Researcher: The target is a PqqD family protein from Bacillota. The site is a mostly helical surface where hydrophobic side chains lie among acidic ones, and the binder is a nanobody.

Target sequence: MTINRKDNIVCRKIHGSYFLIDISDNYSGDKCSLYEVNQTGMFIWNNIDGNKTIFDLSQLLKDAIIDDIDIEILHNDVSEFVSTLIQKNFLEV

Starting nanobody: QVQLVESGGGLVQAGGSLRLSCAASGFTVSDYFIAWYRQAPGKEREWVAAILALTGKPKYADSVKGRFTISRDNAKNTVYLQMNSLKPEDTAVYYCYVKIGEKYWGQGTQVTVSA

Modelled complex:
């Protein structure tokens, strides 16, 4: 199963923190959906391109950050993060 | 410069408790995977616990589940390992670990659990 970013989601750095922002709601003055991400979260977001599975993202994370930890643990971390992004309507499946 | 400094080790009797601290500088502890490892004499270094960078959830090796608790205080940029119900087999040098391009280890803190 592959996942893709929705077109209306932008990433902005604000005062040293990164945010994913749904800009589709700005026209009426309604509050934007904001979701703060850390360096690792931004790494995952930037690698979601419509062609990667959660396992592919987990392999990328393992290679980039922690090579001694069980891939299953990283897969669970990535899966929960992706589930959160889906719940916030930032991703499409 | 990335630096990790462990403290809180010592001698304790079986069944006792210790709290280890890992004071971090040069990076923000909430941005990265931070883990505790340990190495007993004559054994390979083994993973003990980690805080997952994406969710912030703790994970533990099977040998310490239910007895050890990893936590962090982001305001102090410090990670803790609360060790309860200690056993002689928990005797080891405990190391704090992070990978930020390169791997970084603390100096280690000795934990000795007597029968």
């Amino acid at each position: 199963m592959t996942i893709n970013r929705k077109d209306n989601i932008v990433c902005r750095k604000i005062h040293g923190s990164y945010f994913l922002i749904d800009i589709s709601d700005n026209y009426s003055g309604d509050k934007c959906s904001l979701y703060e991400v850390n360096q690792t979260g931004m790494f995952i977001w930037n690698n979601i391109d419509g062609n990667k599975t959660i396992f592919d993202l987990s392999q990328l994370l393992k290679d980039a950050i922690i090579d001694d930890i069980d891939i299953e643990i990283l897969h669970n971390d990535v899966s929960e993060f992706v589930s959160t992004l889906i719940q916030k309507n930032f991703l499409e499946v | 410069q990335v630096q990790l400094v462990e403290s809180g080790g010592g001698l304790v009797q079986a069944g006792g408790s210790l709290r280890l601290s890992c004071a971090a500088s040069g990076f923000t502890v909430s941005d990265y995977f931070i883990a505790w490892y340990r190495q007993a004499p004559g054994k390979e270094r083994e993973w003990v616990a980690a805080i997952l960078a994406l969710t912030g959830k703790p994970k533990y090796a099977d040998s310490v589940k239910g007895r050890f608790t990893i936590s962090r205080d982001n305001a102090k940029n410090t990670v803790y390992l609360q060790m309860n119900s200690l056993k002689p087999e928990d005797t080891a040098v405990y190391y704090c670990y992070v990978k930020i391009g390169e791997k970084y280890w603390g100096q280690g803190t000795q934990v000795t659990v007597s029968a």

Modeller: Every structure and binding outcome here is a computational prediction, and none comes from an assay. Numbering runs sequentially along each chain, without an antibody scheme. Each candidate carries swaps in the binder and is compared with the parent sequence, the best design so far.

Researcher: Take T55->R + Y97->F. In CDR2, T55 hydrogen-bonds to target D77 and rests against E80; in CDR3, Y97 grazes target I65 and D67. True or false: this candidate binds less well.

Modeller: True, predicted binding drops. No reliable pose emerges, so the cause is uncertain. Arginine might seem suited to acidic neighbours, but it may be too long to replace threonine's close hydrogen bond.

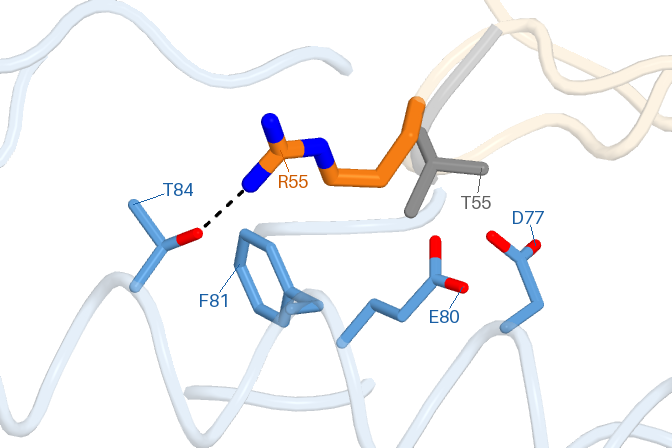
T55->R is shown with the old side chain in gray, the new one in orange, and target D77, E80 and F81 in blue. Dashes in these pictures mark polar contacts in a single prediction; a bond that most other predictions lack is treated as absent in the text.

Researcher: In A53->D + L54->T, both positions are in CDR2. A53 contacts target N38 and T40, while L54 nestles among target T40, I44, D77, V78 and F81. Is this bad news for binding?

Modeller: Yes, predicted binding suffers, and the binder cannot be placed with confidence. Threonine may fill the hydrophobic pocket poorly, or aspartate may be unwelcome on an acidic surface.

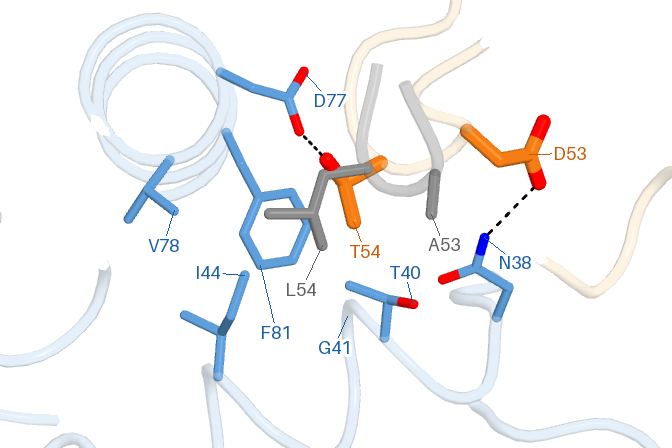
A53->D + L54->T appears with target N38, T40, I44, V78 and F81.

Researcher: D31->T + Y32->L changes CDR1. D31 leans on target Q39 and makes a backbone hydrogen bond to T40; binder Y32 only brushes both. Does binding go up, down or stay flat?

Modeller: Down, in the prediction. Without a dependable pose, the contacts cannot say which swap is responsible.

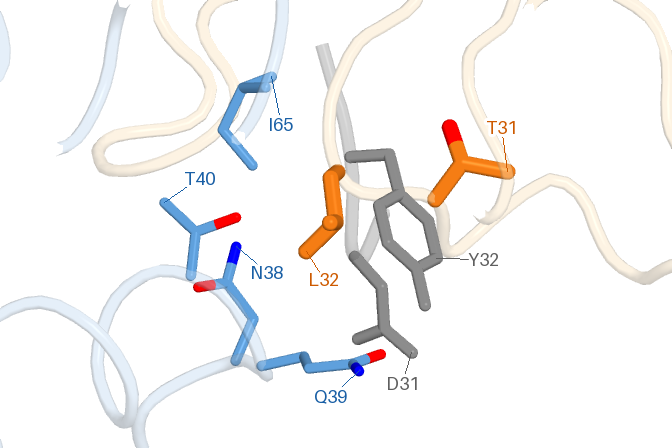
D31->T + Y32->L is drawn near target Q39, T40 and I65.

Researcher: Y32->W replaces that same tyrosine at the edge of target Q39 and T40. How would you describe its impact on binding?

Modeller: Positive, by the prediction, and this becomes the parent sequence. W32 settles against target Q39 and I65, and binder D31 gains a hydrogen bond to the backbone of target Q39. The larger ring probably covers surface that tyrosine hardly reaches.

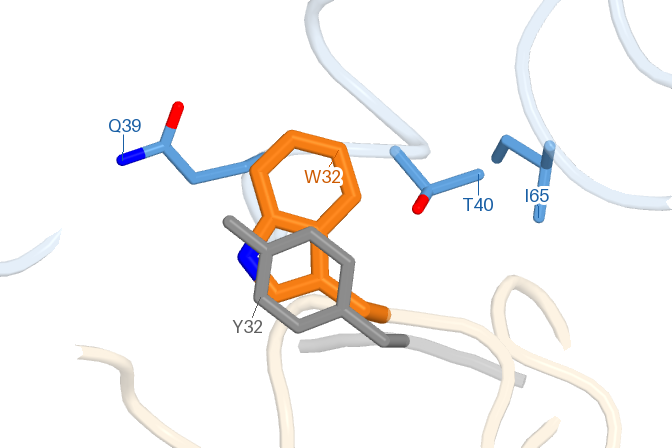
Y32->W is shown beside target Q39, T40 and I65.

Researcher: Would binding be better or worse after F33->T + L52->I? F33 in CDR1 currently contacts target I66 and I69, and L52 in CDR2 meets target I73 and D77.

Modeller: Better, as modelled, so both swaps carry forward. T33 lies against target I65 and I66, and I52 against target L74. Binder K59 gains a salt bridge to target D77, and binder Y97 a hydrogen bond to the backbone of target I65, while binder S30 and D31 lose their hydrogen bonds. The interface may be reseating, though neither swap can take sole credit.

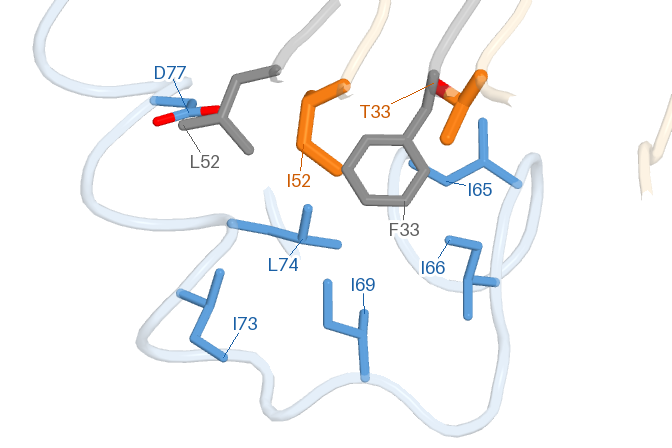
F33->T + L52->I appears among target I65, I66, I69, I73, L74 and D77.

Researcher: T33->I + Y97->M replaces the threonine against target I65 and I66 and the tyrosine bonded to that I65 backbone. Is it predicted to strengthen or weaken binding?

Modeller: To weaken it greatly, leaving no trustworthy pose. Both swaps remove a hydroxyl, so lost polar interactions are one possible cause.

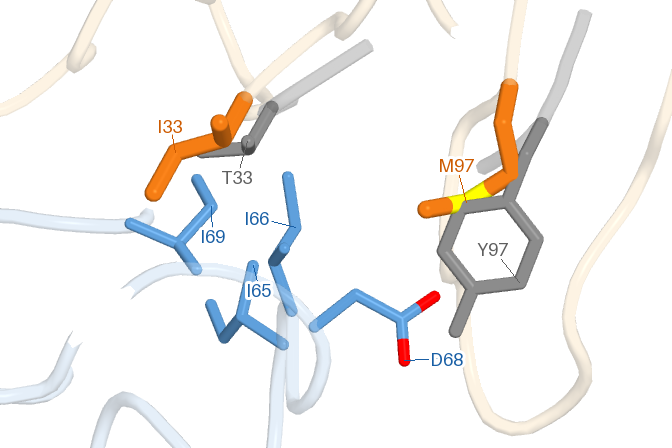
T33->I + Y97->M is drawn with target I65, I66, D68 and I69.

Researcher: Consider W32->N + I52->M. W32 now rests on target Q39, and I52 on target L74. True or false: the candidate falls short of the parent sequence.

Modeller: True, it is expected to bind less well. N32 has no lasting contact, and M52 meets target D77 instead. Binder A53, K59 and K99 gain contacts with target T40, N76 and D67 respectively, but these apparently cannot repay the lost packing.

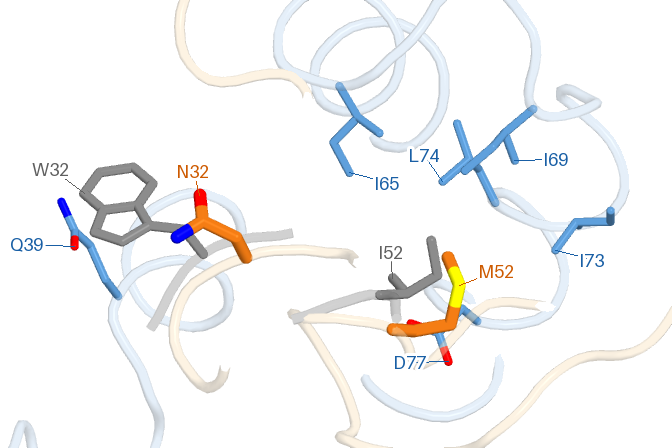
W32->N + I52->M is shown with target Q39, I65, L74 and D77.

Researcher: K103->G removes a CDR3 lysine that forms a salt bridge with target D67. Is that bad news?

Modeller: Yes, computed binding suffers. G103 makes no stable contact, and binder Y97 loses its bond to the backbone of target I65. Losing the charge pair probably matters, and glycine may also loosen the loop.

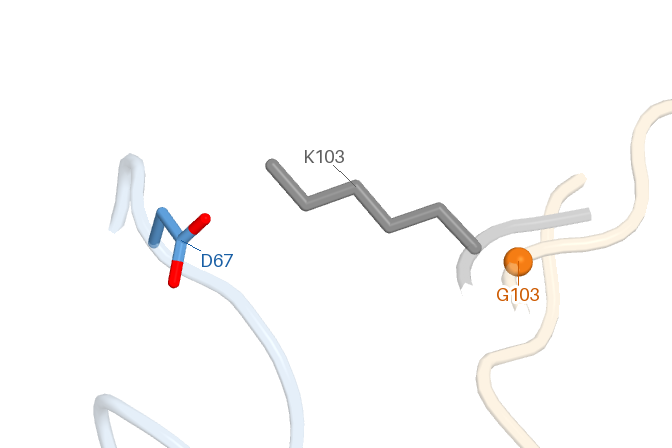
K103->G appears beside target D67.

Researcher: In A35->M + T55->H, CDR1's A35 just reaches target I66, and T55 hydrogen-bonds to target D77 and presses against it. Up, down or flat?

Modeller: Sharply down in the prediction, with no convincing pose. Both replacements are larger, so crowding is plausible at either position.

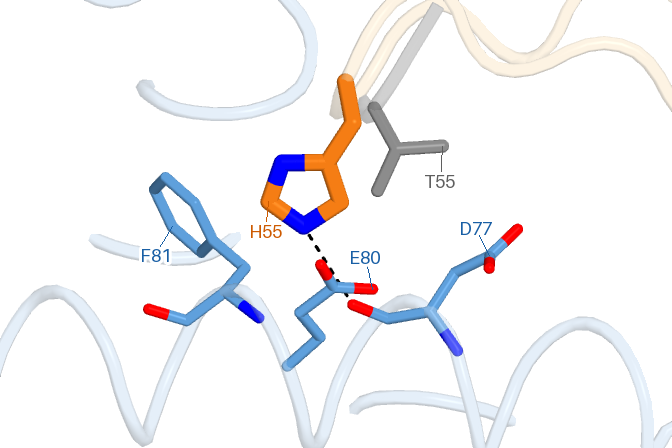
The T55->H swap is drawn with target D77, E80 and F81.

Researcher: S30->K alters a CDR1 serine that skims target N38. What is the impact?

Modeller: Negligible, as modelled, and the parent sequence stays. K30 only grazes target E36 and N38, which suggests it is too peripheral for the new charge to count.

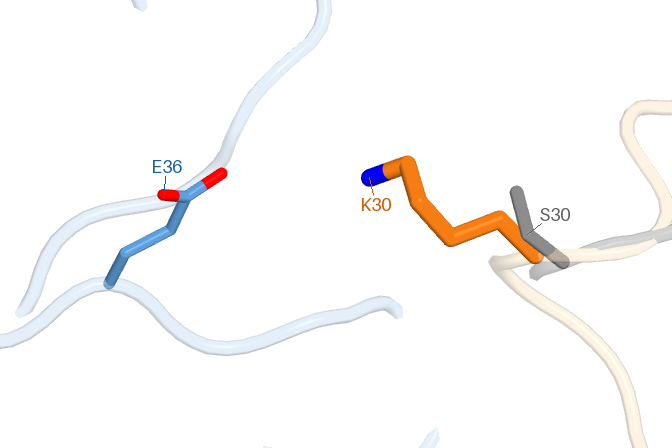
S30->K is shown near target E36.

Researcher: For D31->T + L54->F, D31 now has only faint contact with target Q39 and T40, while L54 sits among target T40, I44, V78 and F81. Better or worse?

Modeller: Much worse, according to the prediction, and no pose is dependable. Phenylalanine may not fit leucine's pocket, although this pair cannot separate the two swaps.

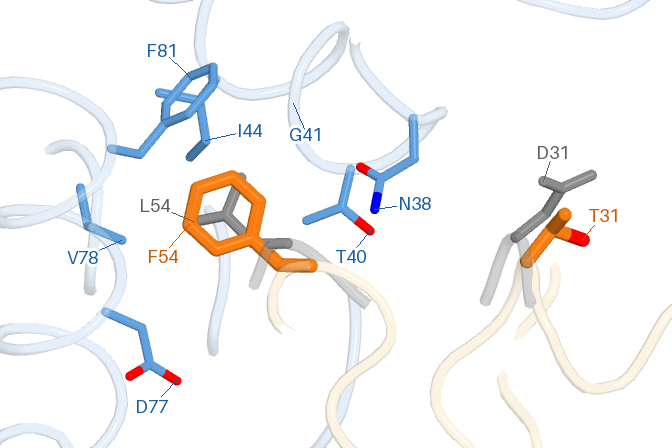
D31->T + L54->F appears with target N38, T40, I44, V78 and F81.

Researcher: K99->W changes a CDR3 lysine that hydrogen-bonds to the backbone of target D63 and lies along A64 and I65. Does it strengthen or weaken binding?

Modeller: It is predicted to weaken it severely, with no clear placement. A rigid, bulky ring probably cannot mimic lysine's slender chain and polar tip.

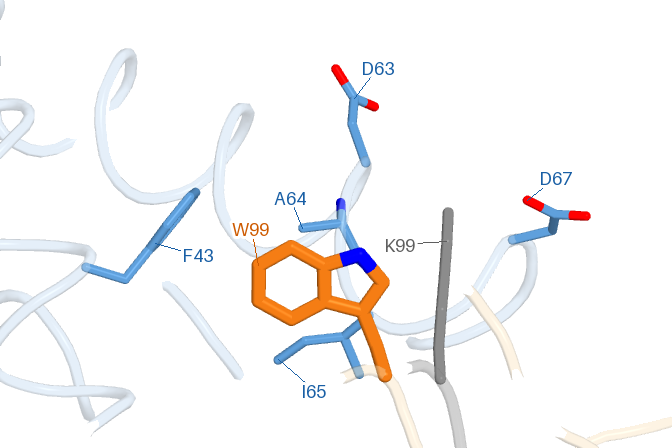
K99->W is drawn beside target D63, A64, I65 and D67.

Researcher: Now L54->F alone, at the leucine surrounded by target T40, I44, V78 and F81. True or false: the binder no longer binds as well.

Modeller: True, predicted binding is far poorer, with no reliable pose. This swap is enough for a large loss without any change at binder position 31. The pocket seems to select for shape as well as hydrophobicity.

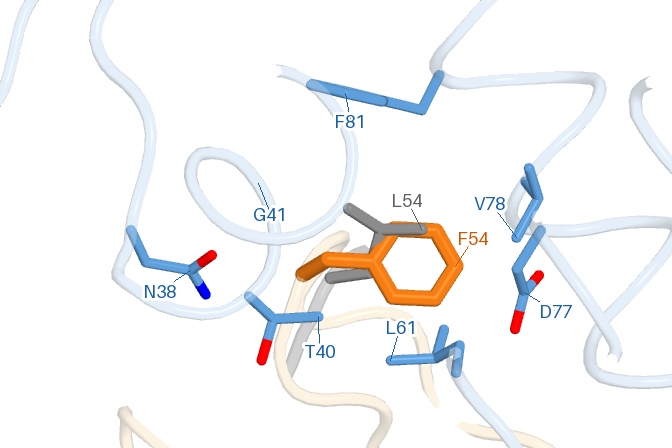
L54->F is shown among target T40, L61, V78 and F81.

Researcher: D31->N + T55->N replaces the aspartate brushing target Q39 and T40 and the threonine bonded to target D77. Is it bad news for binding?

Modeller: No, the prediction is neutral, and the parent sequence stands. N31 has no persistent contact, N55 keeps the hydrogen bond to target D77, and binder L54 gains a backbone bond to target N38. A small polar residue may be what position 55 needs, which would fit the losses in the arginine and histidine candidates.

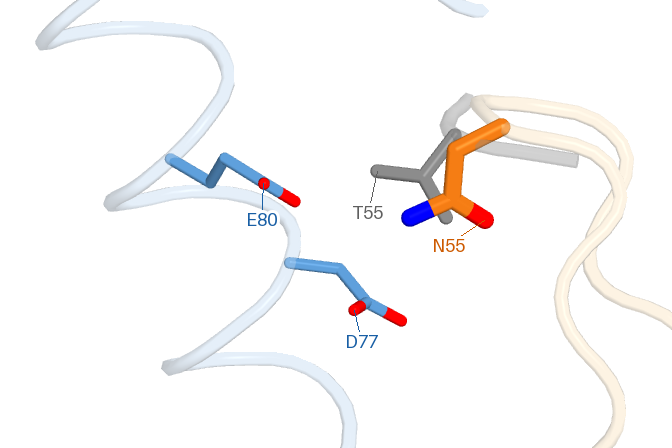
The T55->N swap appears with target D77 and E80.

Researcher: T33->I alone replaces the threonine lying against target I65 and I66. Up, down or flat?

Modeller: Far down, as computed, even with binder Y97 intact. No credible pose is available to explain it. Size alone seems insufficient, since earlier designs accommodate phenylalanine; the current arrangement may depend on threonine's hydroxyl or its exact shape.

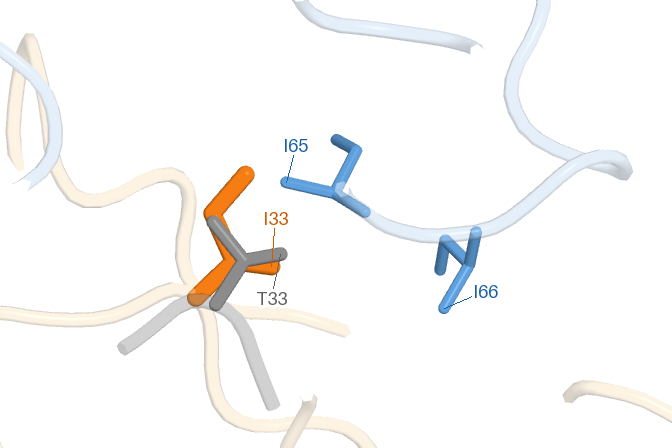
T33->I is drawn next to target I65 and I66.

Researcher: K57->N + K59->R changes two CDR2 lysines. K57 forms a salt bridge with target E80; K59 forms one with target D77 and leans on I73. How would you describe the impact?

Modeller: Strongly positive in the prediction, making this the parent sequence. N57 hydrogen-bonds to target D77 and E80, and R59 keeps both of lysine's contacts. Binder I52 adds packing against target D77, and binder T55 against target E80. The shorter asparagine may let the loop nestle closer while arginine preserves the charge pair, but their shares are unresolved.

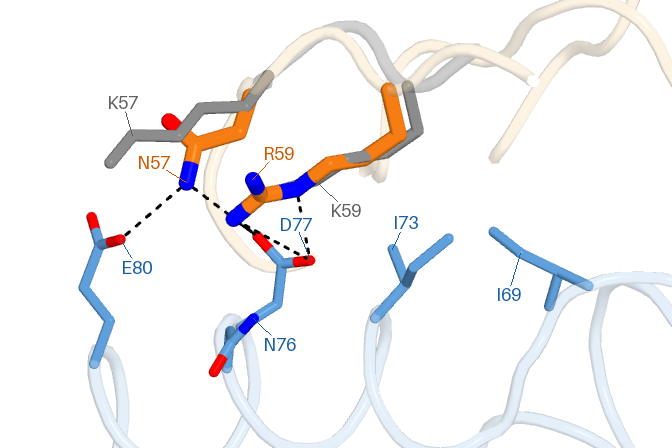
K57->N + K59->R is shown with target I73, N76, D77 and E80.

Researcher: With I52->R + L54->F, the outgoing isoleucine touches target L74 and D77, and the leucine occupies the target's T40, I44, V78 and F81 pocket. Would binding be better or worse?

Modeller: Far worse, as modelled, with no well-defined pose. L54->F could account for that, given its earlier effect alone, so arginine's contribution is unknown.

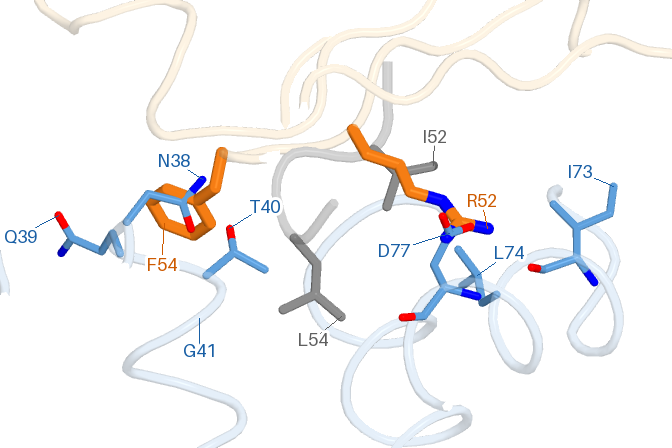
I52->R + L54->F is laid onto the earlier design's pose, near target N38, T40, L74 and D77.

Researcher: Which design comes out best overall?

Modeller: The one carrying Y32->W + F33->T + L52->I + K57->N + K59->R. It is predicted to bind far better than the start, with a confidently modelled interface.

Final sequence: QVQLVESGGGLVQAGGSLRLSCAASGFTVSDWTIAWYRQAPGKEREWVAAIIALTGNPRYADSVKGRFTISRDNAKNTVYLQMNSLKPEDTAVYYCYVKIGEKYWGQGTQVTVSA

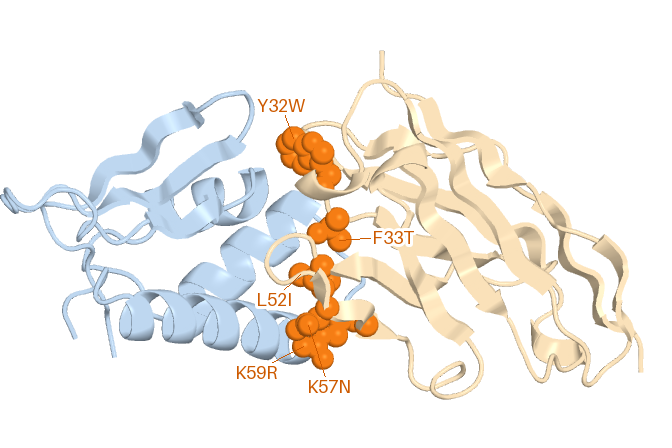
The whole final complex shows the target in pale blue, the binder in pale orange, and side chains that differ from the start as orange spheres.

Researcher: What does this target want from a binder?

Modeller: The predictions favor closely fitted packing. Binder L54 fills the pocket of target T40, I44, V78 and F81, binder W32 covers target Q39, and the binder's T33 and I52 pair meets target I65, I66 and L74. Framework W47, never varied, lies against target I66, I69 and I73.

They also favor polar partners for the target's acids: small hydrogen-bonding side chains at binder 55 and 57 facing target D77 and E80, and positive charges at binder 59 and 103 for target D77 and D67. Binder Y97 and K99 bond to the target's backbone, and framework Y37 to target D68.

On the binder, they disfavor phenylalanine at 54, isoleucine at 33, tryptophan at 99 and glycine at 103. Shrinking residue 32 or placing a bulky residue at 55 also looks unfavorable, though that evidence comes only from paired swaps.